# Mutating an antibody Fv against an FxLYD domain-containing protein

The target is an FxLYD domain-containing protein from Erwiniaceae: MKKIFTGVMLGLIVASTGAYADVNNPHAKVTDLHTAKDSNGISYVDGLVQNTSDHVLTMMAVKVNLLKNGVVVADTIGMAQNIQPEQSWKLHAAYPDTDKPDTFQVTEVMTLPH

The starting Fv, with VH and VL each numbered sequentially: VH: DVQLQESGPSLVKPSQTLSLTCSVTGDSITNDYWSWIRKFPGNRLEYMGYVPSDGFTYYNPSLKSRISITRDTSKNQYYLDLNSVTTEDTATYYCANGFGAYWGQGTLVTVSA VL: DIVLTQSPATLSVTPGNSVSLSCRASQSVSTRLHWYQQKSHESPRLLIKFASESLSGIPSRFSGSGSGTDFTLSINSVETEDFGMYFCQQSAGFLYTFGGGTKLEIK

The two are predicted to dock like this:
């Protein structure tokens, strides 16, 4: 059984109206953030991450806190290597879900140039 | 239920390319990451690499010059090609989803002259 | 690479007794440590995710604990079906790695 819900969106996202982020990174665009659960009950934060710079990023990472009633109960990170200019990759970050988080918040979008 | 099945040769000669297919049923391969893992004699497991649901592939650096993992979404299959094999590549090869909740049955590949 | 060291290499136990299996990481993996069982002639089976979260259908006698570098899989009242290999696996780095395994065998 797959369970999906959409994360909270705040007006602090500089580059995208479809993404949630508290950390401004001009070299990345994060969109389509939501949670999903697969048929084995593994929970994921899904999204789309784009290198918006004009050079290869040797590493990109998105850190996410999972919250229950406003309290951080878990965190996760999705990472990718060697993302070409304008190339996108799918965020698919598994997270521990025993505490049944009801929202999430991106806390950091990290990039490392060549 | 998601099911994975490896197929391909059980015997490969040194210097040739080992090619395996993973057939996935019960879900679309576009919905997850998909990986190849091998188990050597002596029970050592090695993560070879994975292909995401969309985008680029990660390869174990120890295999980077020899490995290719590709997919065909129309057949719901993904593939392993391992070039220039030696007897040290003899192992049981598994396909699995990225998190490792679903595994194929494994296929023993022997590299021998 | 993140090296996972499992101990003991072999653990002999009489059914009905309880055991603990150790996995130690060369650097912190937080809670991104998972446990697998592999019986003879079978594929690995995921038992525990994120150090302590049991997958659906896993018997309650299996439990996991730990964070950072030290992790334990506990099996209360071992049953004859539990004999086989046990592996830990980390997902904290880009390269996922496995421990060398612990063989659980009948005493």

All structures, and all verdicts on whether a mutation strengthens, weakens or preserves binding, are computed rather than measured.

## 1. VH Y58F + VL F94M

Problem: Is VH Y58F + VL F94M predicted to enhance binding over the starting Fv?

Solution: Yes, and it becomes the working design. In CDR-L3, flexible M94 keeps the phenylalanine's contacts with target M79 and Q81 but gives up M59 and A80. VH 58 only grazes target Q81 either way, while VH S53 newly meets target K90. These contacts leave the source of the gain unclear.

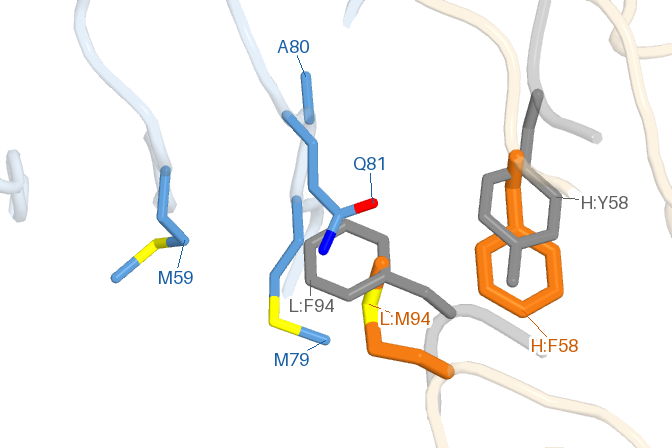
VL F94M and VH Y58F near target M59, M79, A80 and Q81, with old side chains gray, new ones orange and target residues blue. Here and below, any dashes link polar atoms that lie close in one sampled model; the text counts only contacts that most of the models share.

## 2. VH N97K + VL F50L

Problem: Where does VH N97K + VL F50L land relative to the working design?

Solution: Far below it, with no reliable binding mode predicted. VL F50 normally rests against target A94, Y95 and P96, and VH N97 just reaches target Y44. Leucine may cover that patch poorly, or the long, charged lysine may not fit.

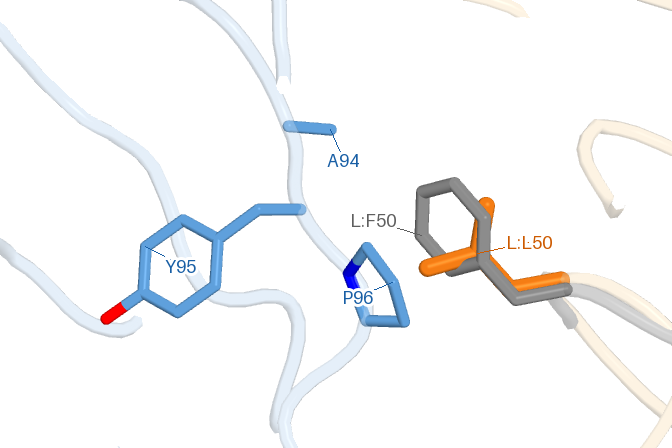
VL F50L overlaid on the earlier pose, beside target A94, Y95 and P96.

## 3. VH G55R + VL R32N

Problem: Is VH G55R + VL R32N expected to bind the target worse?

Solution: Yes, far worse, and its position on the target is uncertain. VL R32 hydrogen-bonds to target T76 and the A94 backbone, which asparagine may be too short to reach. VH G55 has no lasting target contact, though replacing a glycine could strain its loop.

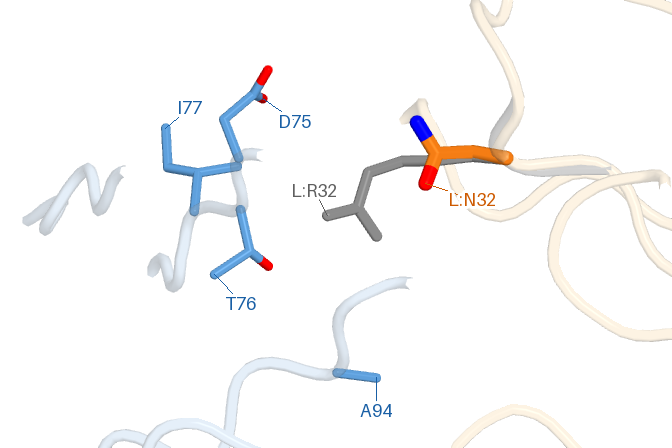
VL R32N overlaid on the earlier pose, near target T76 and A94.

## 4. VL L55V + M94F

Problem: Does VL L55V + M94F favor or disfavor binding?

Solution: It strongly disfavors predicted binding. Restoring VL F94 recovers contact with target M59, but the shorter VL V55 loses leucine's faint touch on target N40, and VH S53 leaves target K90. Such modest shifts do not readily explain so large a drop.

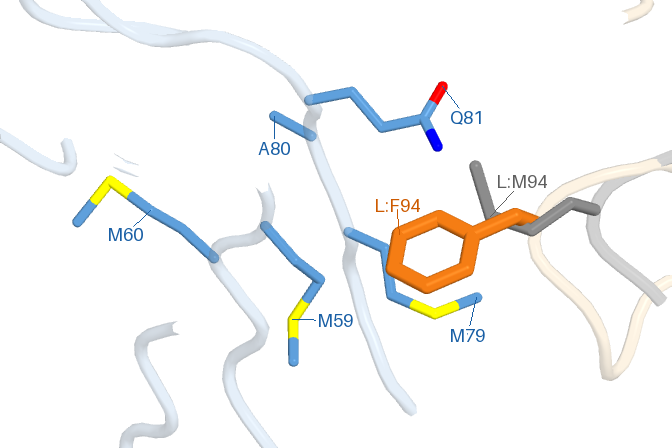
VL M94F beside target M59, M79 and Q81.

## 5. VL F50L + E53L

Problem: What is the expected outcome of VL F50L + E53L against the working design?

Solution: Binding is likely impaired. VL F50 and E53 together cover target A94, Y95, P96 and T98, with the glutamate hydrogen-bonding to T98 and the backbone of D97 and T98. Leucine side chains cannot make those bonds, which may be why the Fv docks differently, with both leucines against target V72.

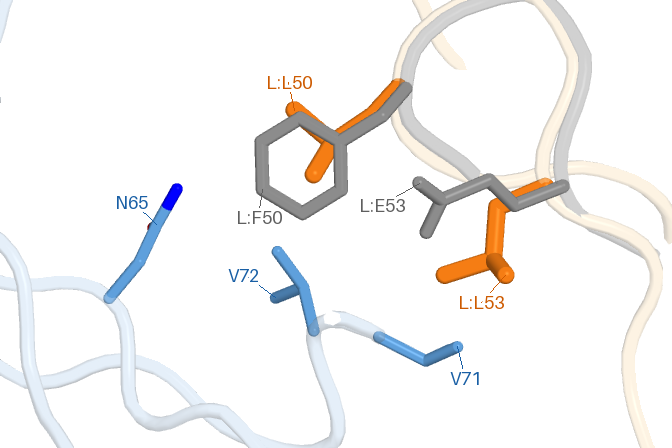
VL F50L and E53L near target N65, V71 and V72, with the old binder overlaid on the new pose.

## 6. VH Y102Q

Problem: What does VH Y102Q do to affinity for the target?

Solution: It reduces predicted affinity. The CDR-H3 tyrosine hydrogen-bonds to target S39 and N40, whereas glutamine holds only N40. VH T30 and S53 also lose target K90, and VH F99 loses target A94, suggesting that the rigid ring helps seat the wider VH surface.

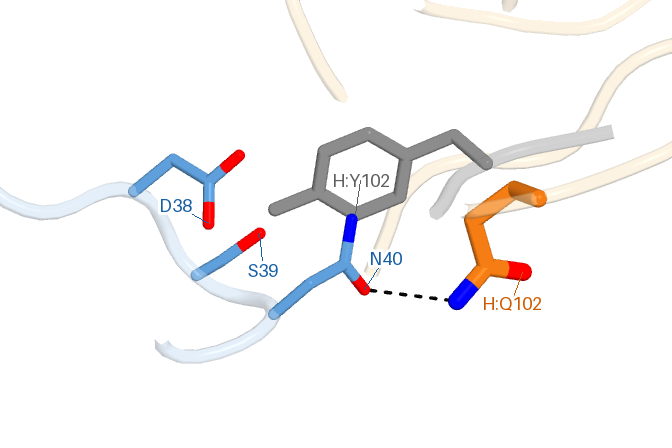
VH Y102Q beside target D38, S39 and N40.

## 7. VH D54F + VL E53R

Problem: Does VH D54F + VL E53R enhance predicted binding?

Solution: No, it reduces it sharply, and the pose changes. VH 54 moves from the edge of target S88 and W89 onto Y44 and H92. VL 53 abandons target P96 to T98 for V72. Arginine might look a better neighbor for target D97, but the glutamate's hydrogen bonds may outweigh that charge repulsion.

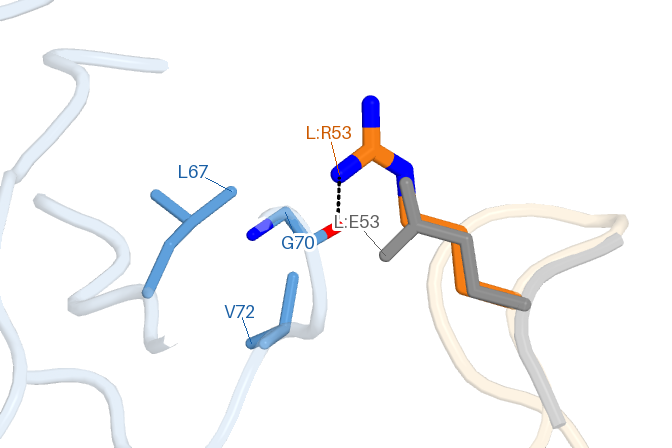
VL E53R near target L67, G70 and V72, with the old binder overlaid on the new pose.

## 8. VH G55R + F99Q

Problem: Where does VH G55R + F99Q stand against the working design?

Solution: Far below it, and the prediction settles on no dependable pose. VH F99 sits against target I42 and A94, a nonpolar patch that probably suits glutamine poorly. However, VH G55R also appears in design 3, so it may share the blame.

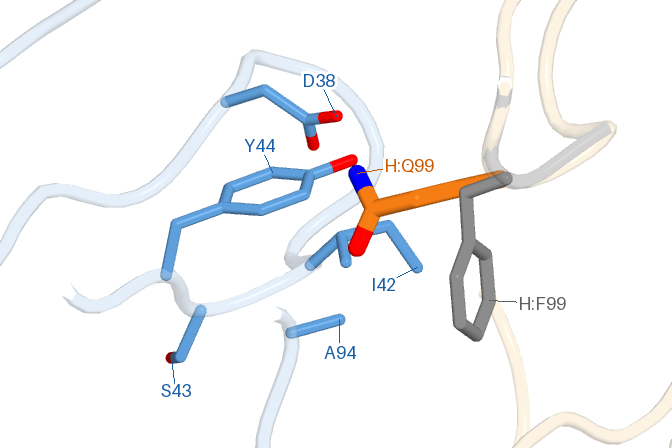
VH F99Q overlaid on the earlier pose, near target I42, Y44 and A94.

## 9. VH D32N + F99G

Problem: Is VH D32N + F99G predicted to bind worse?

Solution: Yes, much worse, with no trustworthy placement. Glycine removes the ring that covers target I42 and A94, and asparagine neutralizes the aspartate that hydrogen-bonds to target H92. Losing the ring is the bigger chemical change, but neither mutation is tested alone.

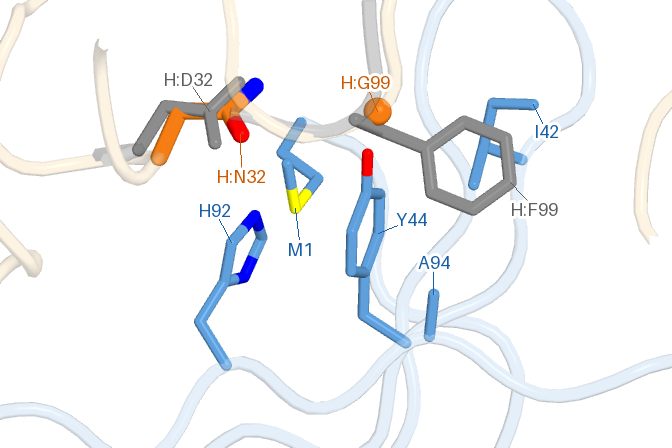
VH D32N and F99G overlaid on the earlier pose, near target I42, H92 and A94.

## 10. VH F99V + VL F50T

Problem: Is binding favored or disfavored by VH F99V + VL F50T?

Solution: It is heavily disfavored in the prediction, which yields no convincing complex. Both phenylalanines touch target A94, and between them they also cover I42, Y95 and P96. Short, branched side chains probably cannot span that surface.

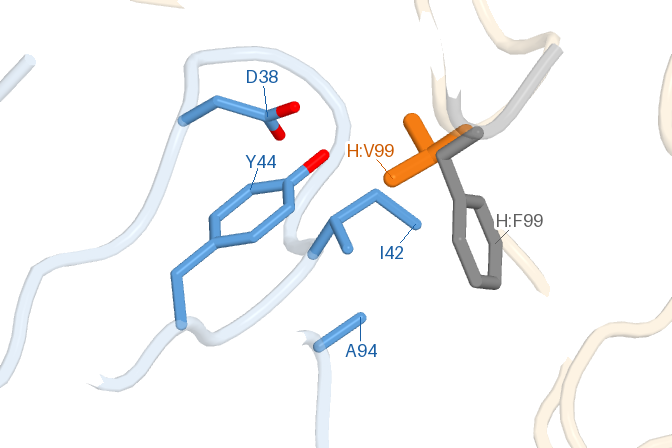
VH F99V overlaid on the earlier pose, near target I42, Y44 and A94.

## 11. VH A101G + VL L55M

Problem: What outcome is expected for VH A101G + VL L55M?

Solution: Binding is likely improved, and both mutations join the working design. Where leucine only brushes target N40, VL M55 lies against N40 and I42. VH 101 trades packing on target N40 for a hydrogen bond from its own backbone. VH Y102 swaps its bond to the target N40 side chain for bonds to the S39 and N40 backbone, while VH S53 loses target K90. Removing a methyl group may let CDR-H3 settle closer as methionine supplies the packing.

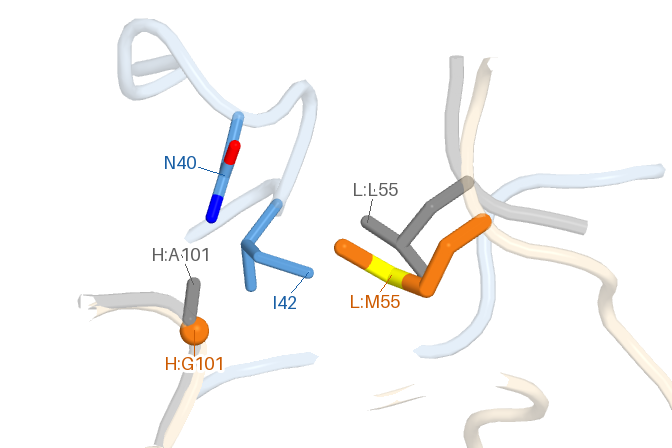
VL L55M and VH A101G beside target N40 and I42.

## 12. VH Y33F

Problem: How does VH Y33F affect affinity?

Solution: It lowers the computed affinity. The CDR-H1 tyrosine hydrogen-bonds to the target K90 backbone and leans on H92. Without the hydroxyl, the bond disappears and the ring scarcely reaches H92, so that polar link probably acts as an anchor. VH F58 also loses target Q81, and VH Y102 its bond to the target S39 backbone.

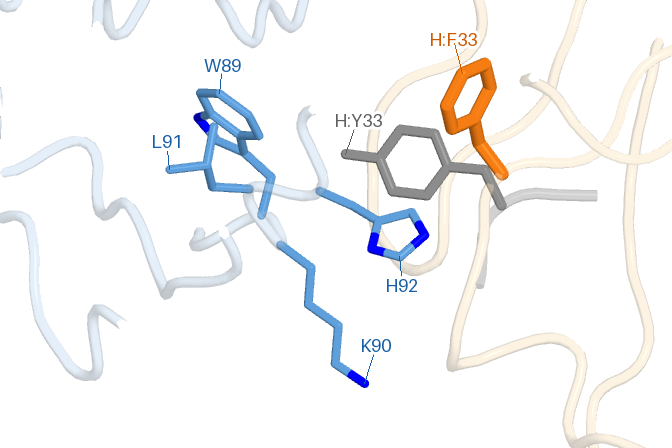
VH Y33F beside target K90 and H92.

## 13. VH F56T + Y102H

Problem: Is VH F56T + Y102H predicted to enhance binding?

Solution: No, it weakens it greatly. VH F56 covers target A80, I83 and W89, whereas small, polar threonine only skims I83. VH H102 bonds to target S39 and N40 but lacks tyrosine's bonds to their backbone. Either loss could matter, and a new contact between VL R32 and target T76 does not compensate.

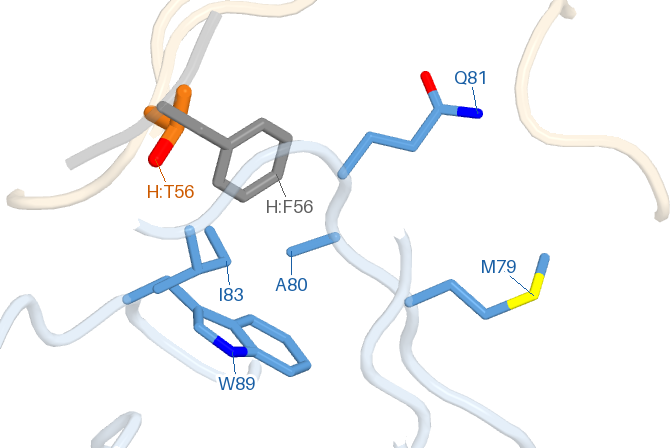
VH F56T near target A80, I83 and W89.

## 14. VH G101Y

Problem: Where does VH G101Y land relative to the working design?

Solution: Far below it in predicted binding. Tyrosine gains packing against target N40 and I42, but glycine's backbone bond to N40 goes, along with the hydrogen bonds from VH Y102 to target S39 and N40. The added bulk seems to disrupt the close fit between the two loops.

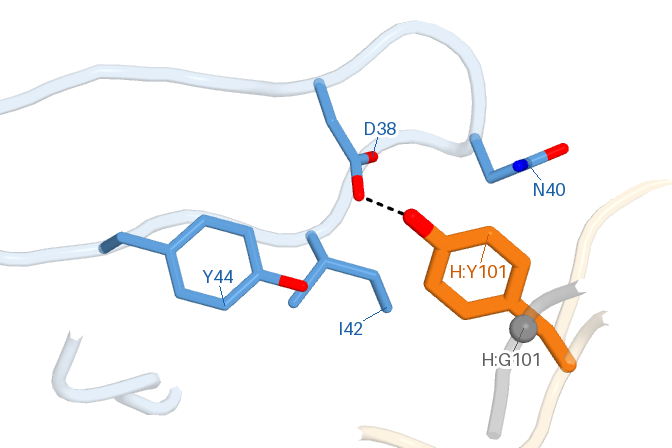
VH G101Y beside target N40 and I42.

## 15. VH Y50F + G55I

Problem: Should we expect VH Y50F + G55I to bind worse?

Solution: Yes, far worse in the prediction. VH I55 gains contact with target Q87, while VH 50 loses a marginal touch on target M79 and VH Y102 its bond to the target S39 backbone. Every design replacing VH G55 fares badly, suggesting that CDR-H2 needs glycine's backbone freedom, although each carries a second mutation.

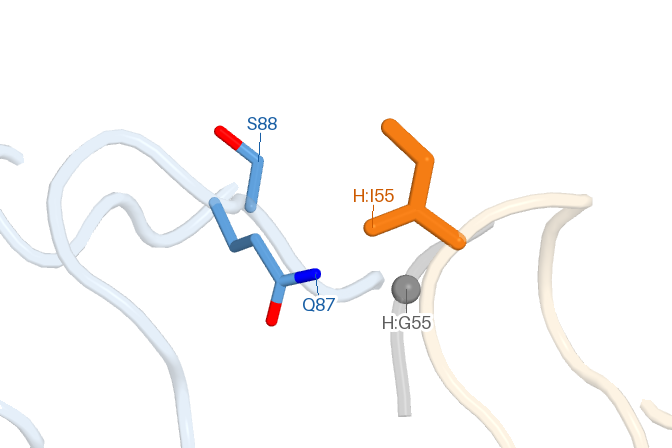
VH G55I beside target Q87 and S88.

## 16. VH Y33Q

Problem: Does VH Y33Q favor or disfavor binding?

Solution: Neither: predicted binding is about the same, and the working design keeps tyrosine. Glutamine makes only glancing contact with target K90 and H92, but VH D54 now hydrogen-bonds to the K90 backbone. That substitute bond may explain why glutamine is tolerated where phenylalanine is not.

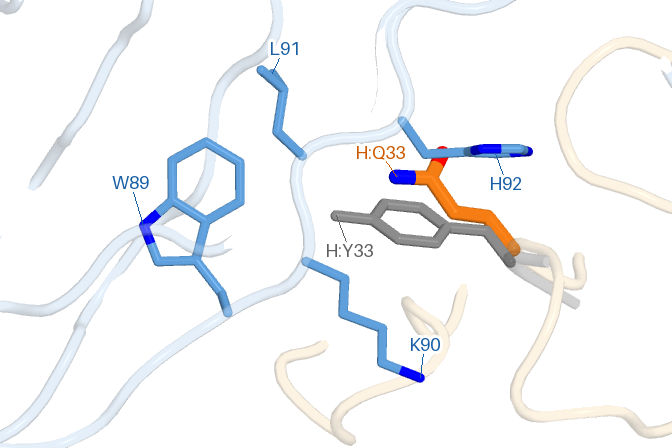
VH Y33Q beside target K90 and H92.

## 17. VH F56L

Problem: What is the expected binding outcome of VH F56L?

Solution: Likely improved, so the mutation is kept. Leucine retains target I83 and W89 and exchanges A80 for Q87. VH S53 gains a hydrogen bond to the target K90 backbone, and VH Y102 now touches target D38. A smaller side chain that is still hydrophobic may let CDR-H2 sit more snugly on these strands.

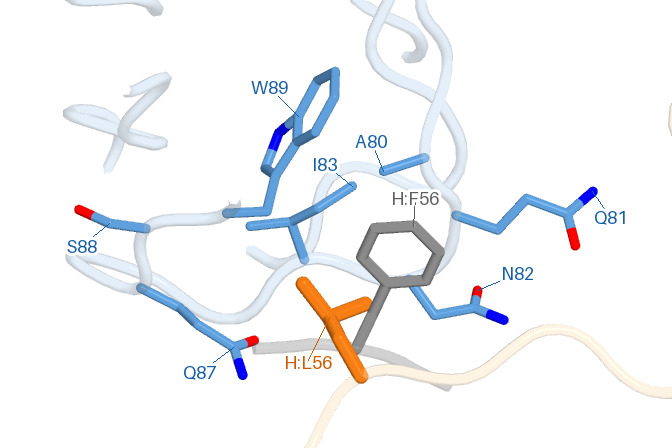
VH F56L near target A80, I83, Q87 and W89.

## What this target wants from a binder

The best design carries VH F56L + Y58F + A101G and VL L55M + F94M, and is predicted to bind far better than the start, with a confidently modelled interface: VH: DVQLQESGPSLVKPSQTLSLTCSVTGDSITNDYWSWIRKFPGNRLEYMGYVPSDGLTFYNPSLKSRISITRDTSKNQYYLDLNSVTTEDTATYYCANGFGGYWGQGTLVTVSA VL: DIVLTQSPATLSVTPGNSVSLSCRASQSVSTRLHWYQQKSHESPRLLIKFASESMSGIPSRFSGSGSGTDFTLSINSVETEDFGMYFCQQSAGMLYTFGGGTKLEIK

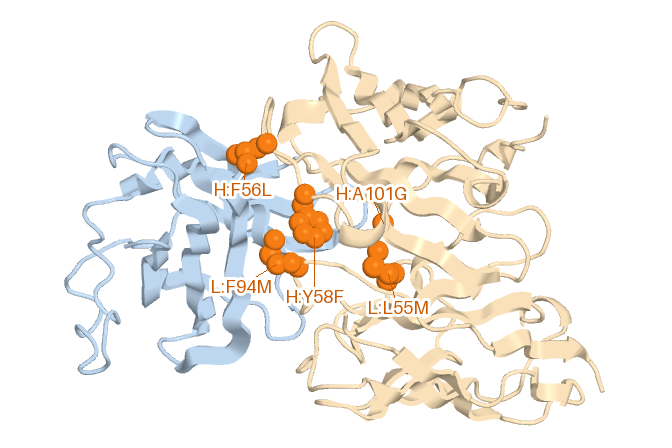
The final complex, with the target pale blue, the binder pale orange and side chains that differ from the start as orange spheres.

At the target's S39 and N40 loop, the predictions favor close hydrogen bonding from VH Y102, with tiny G101 next door and VL M55 reaching target N40 and I42. Along the strands, they favor leucine at VH 56 against target I83 and W89, and a hydrogen-bond partner for the target K90 backbone, such as VH Y33. VL M94, against target M79 and Q81, is favored together with VH F58.

The predictions also favor keeping aromatic VH F99 and VL F50 around target A94, VL E53 bonded to the target's D97 and T98 loop, and glycine at VH 55, though this evidence comes only from paired mutations. They disfavor bulk at VH 101, phenylalanine at VH 33, glutamine at VH 102, and designs that shrink the rings over target A94.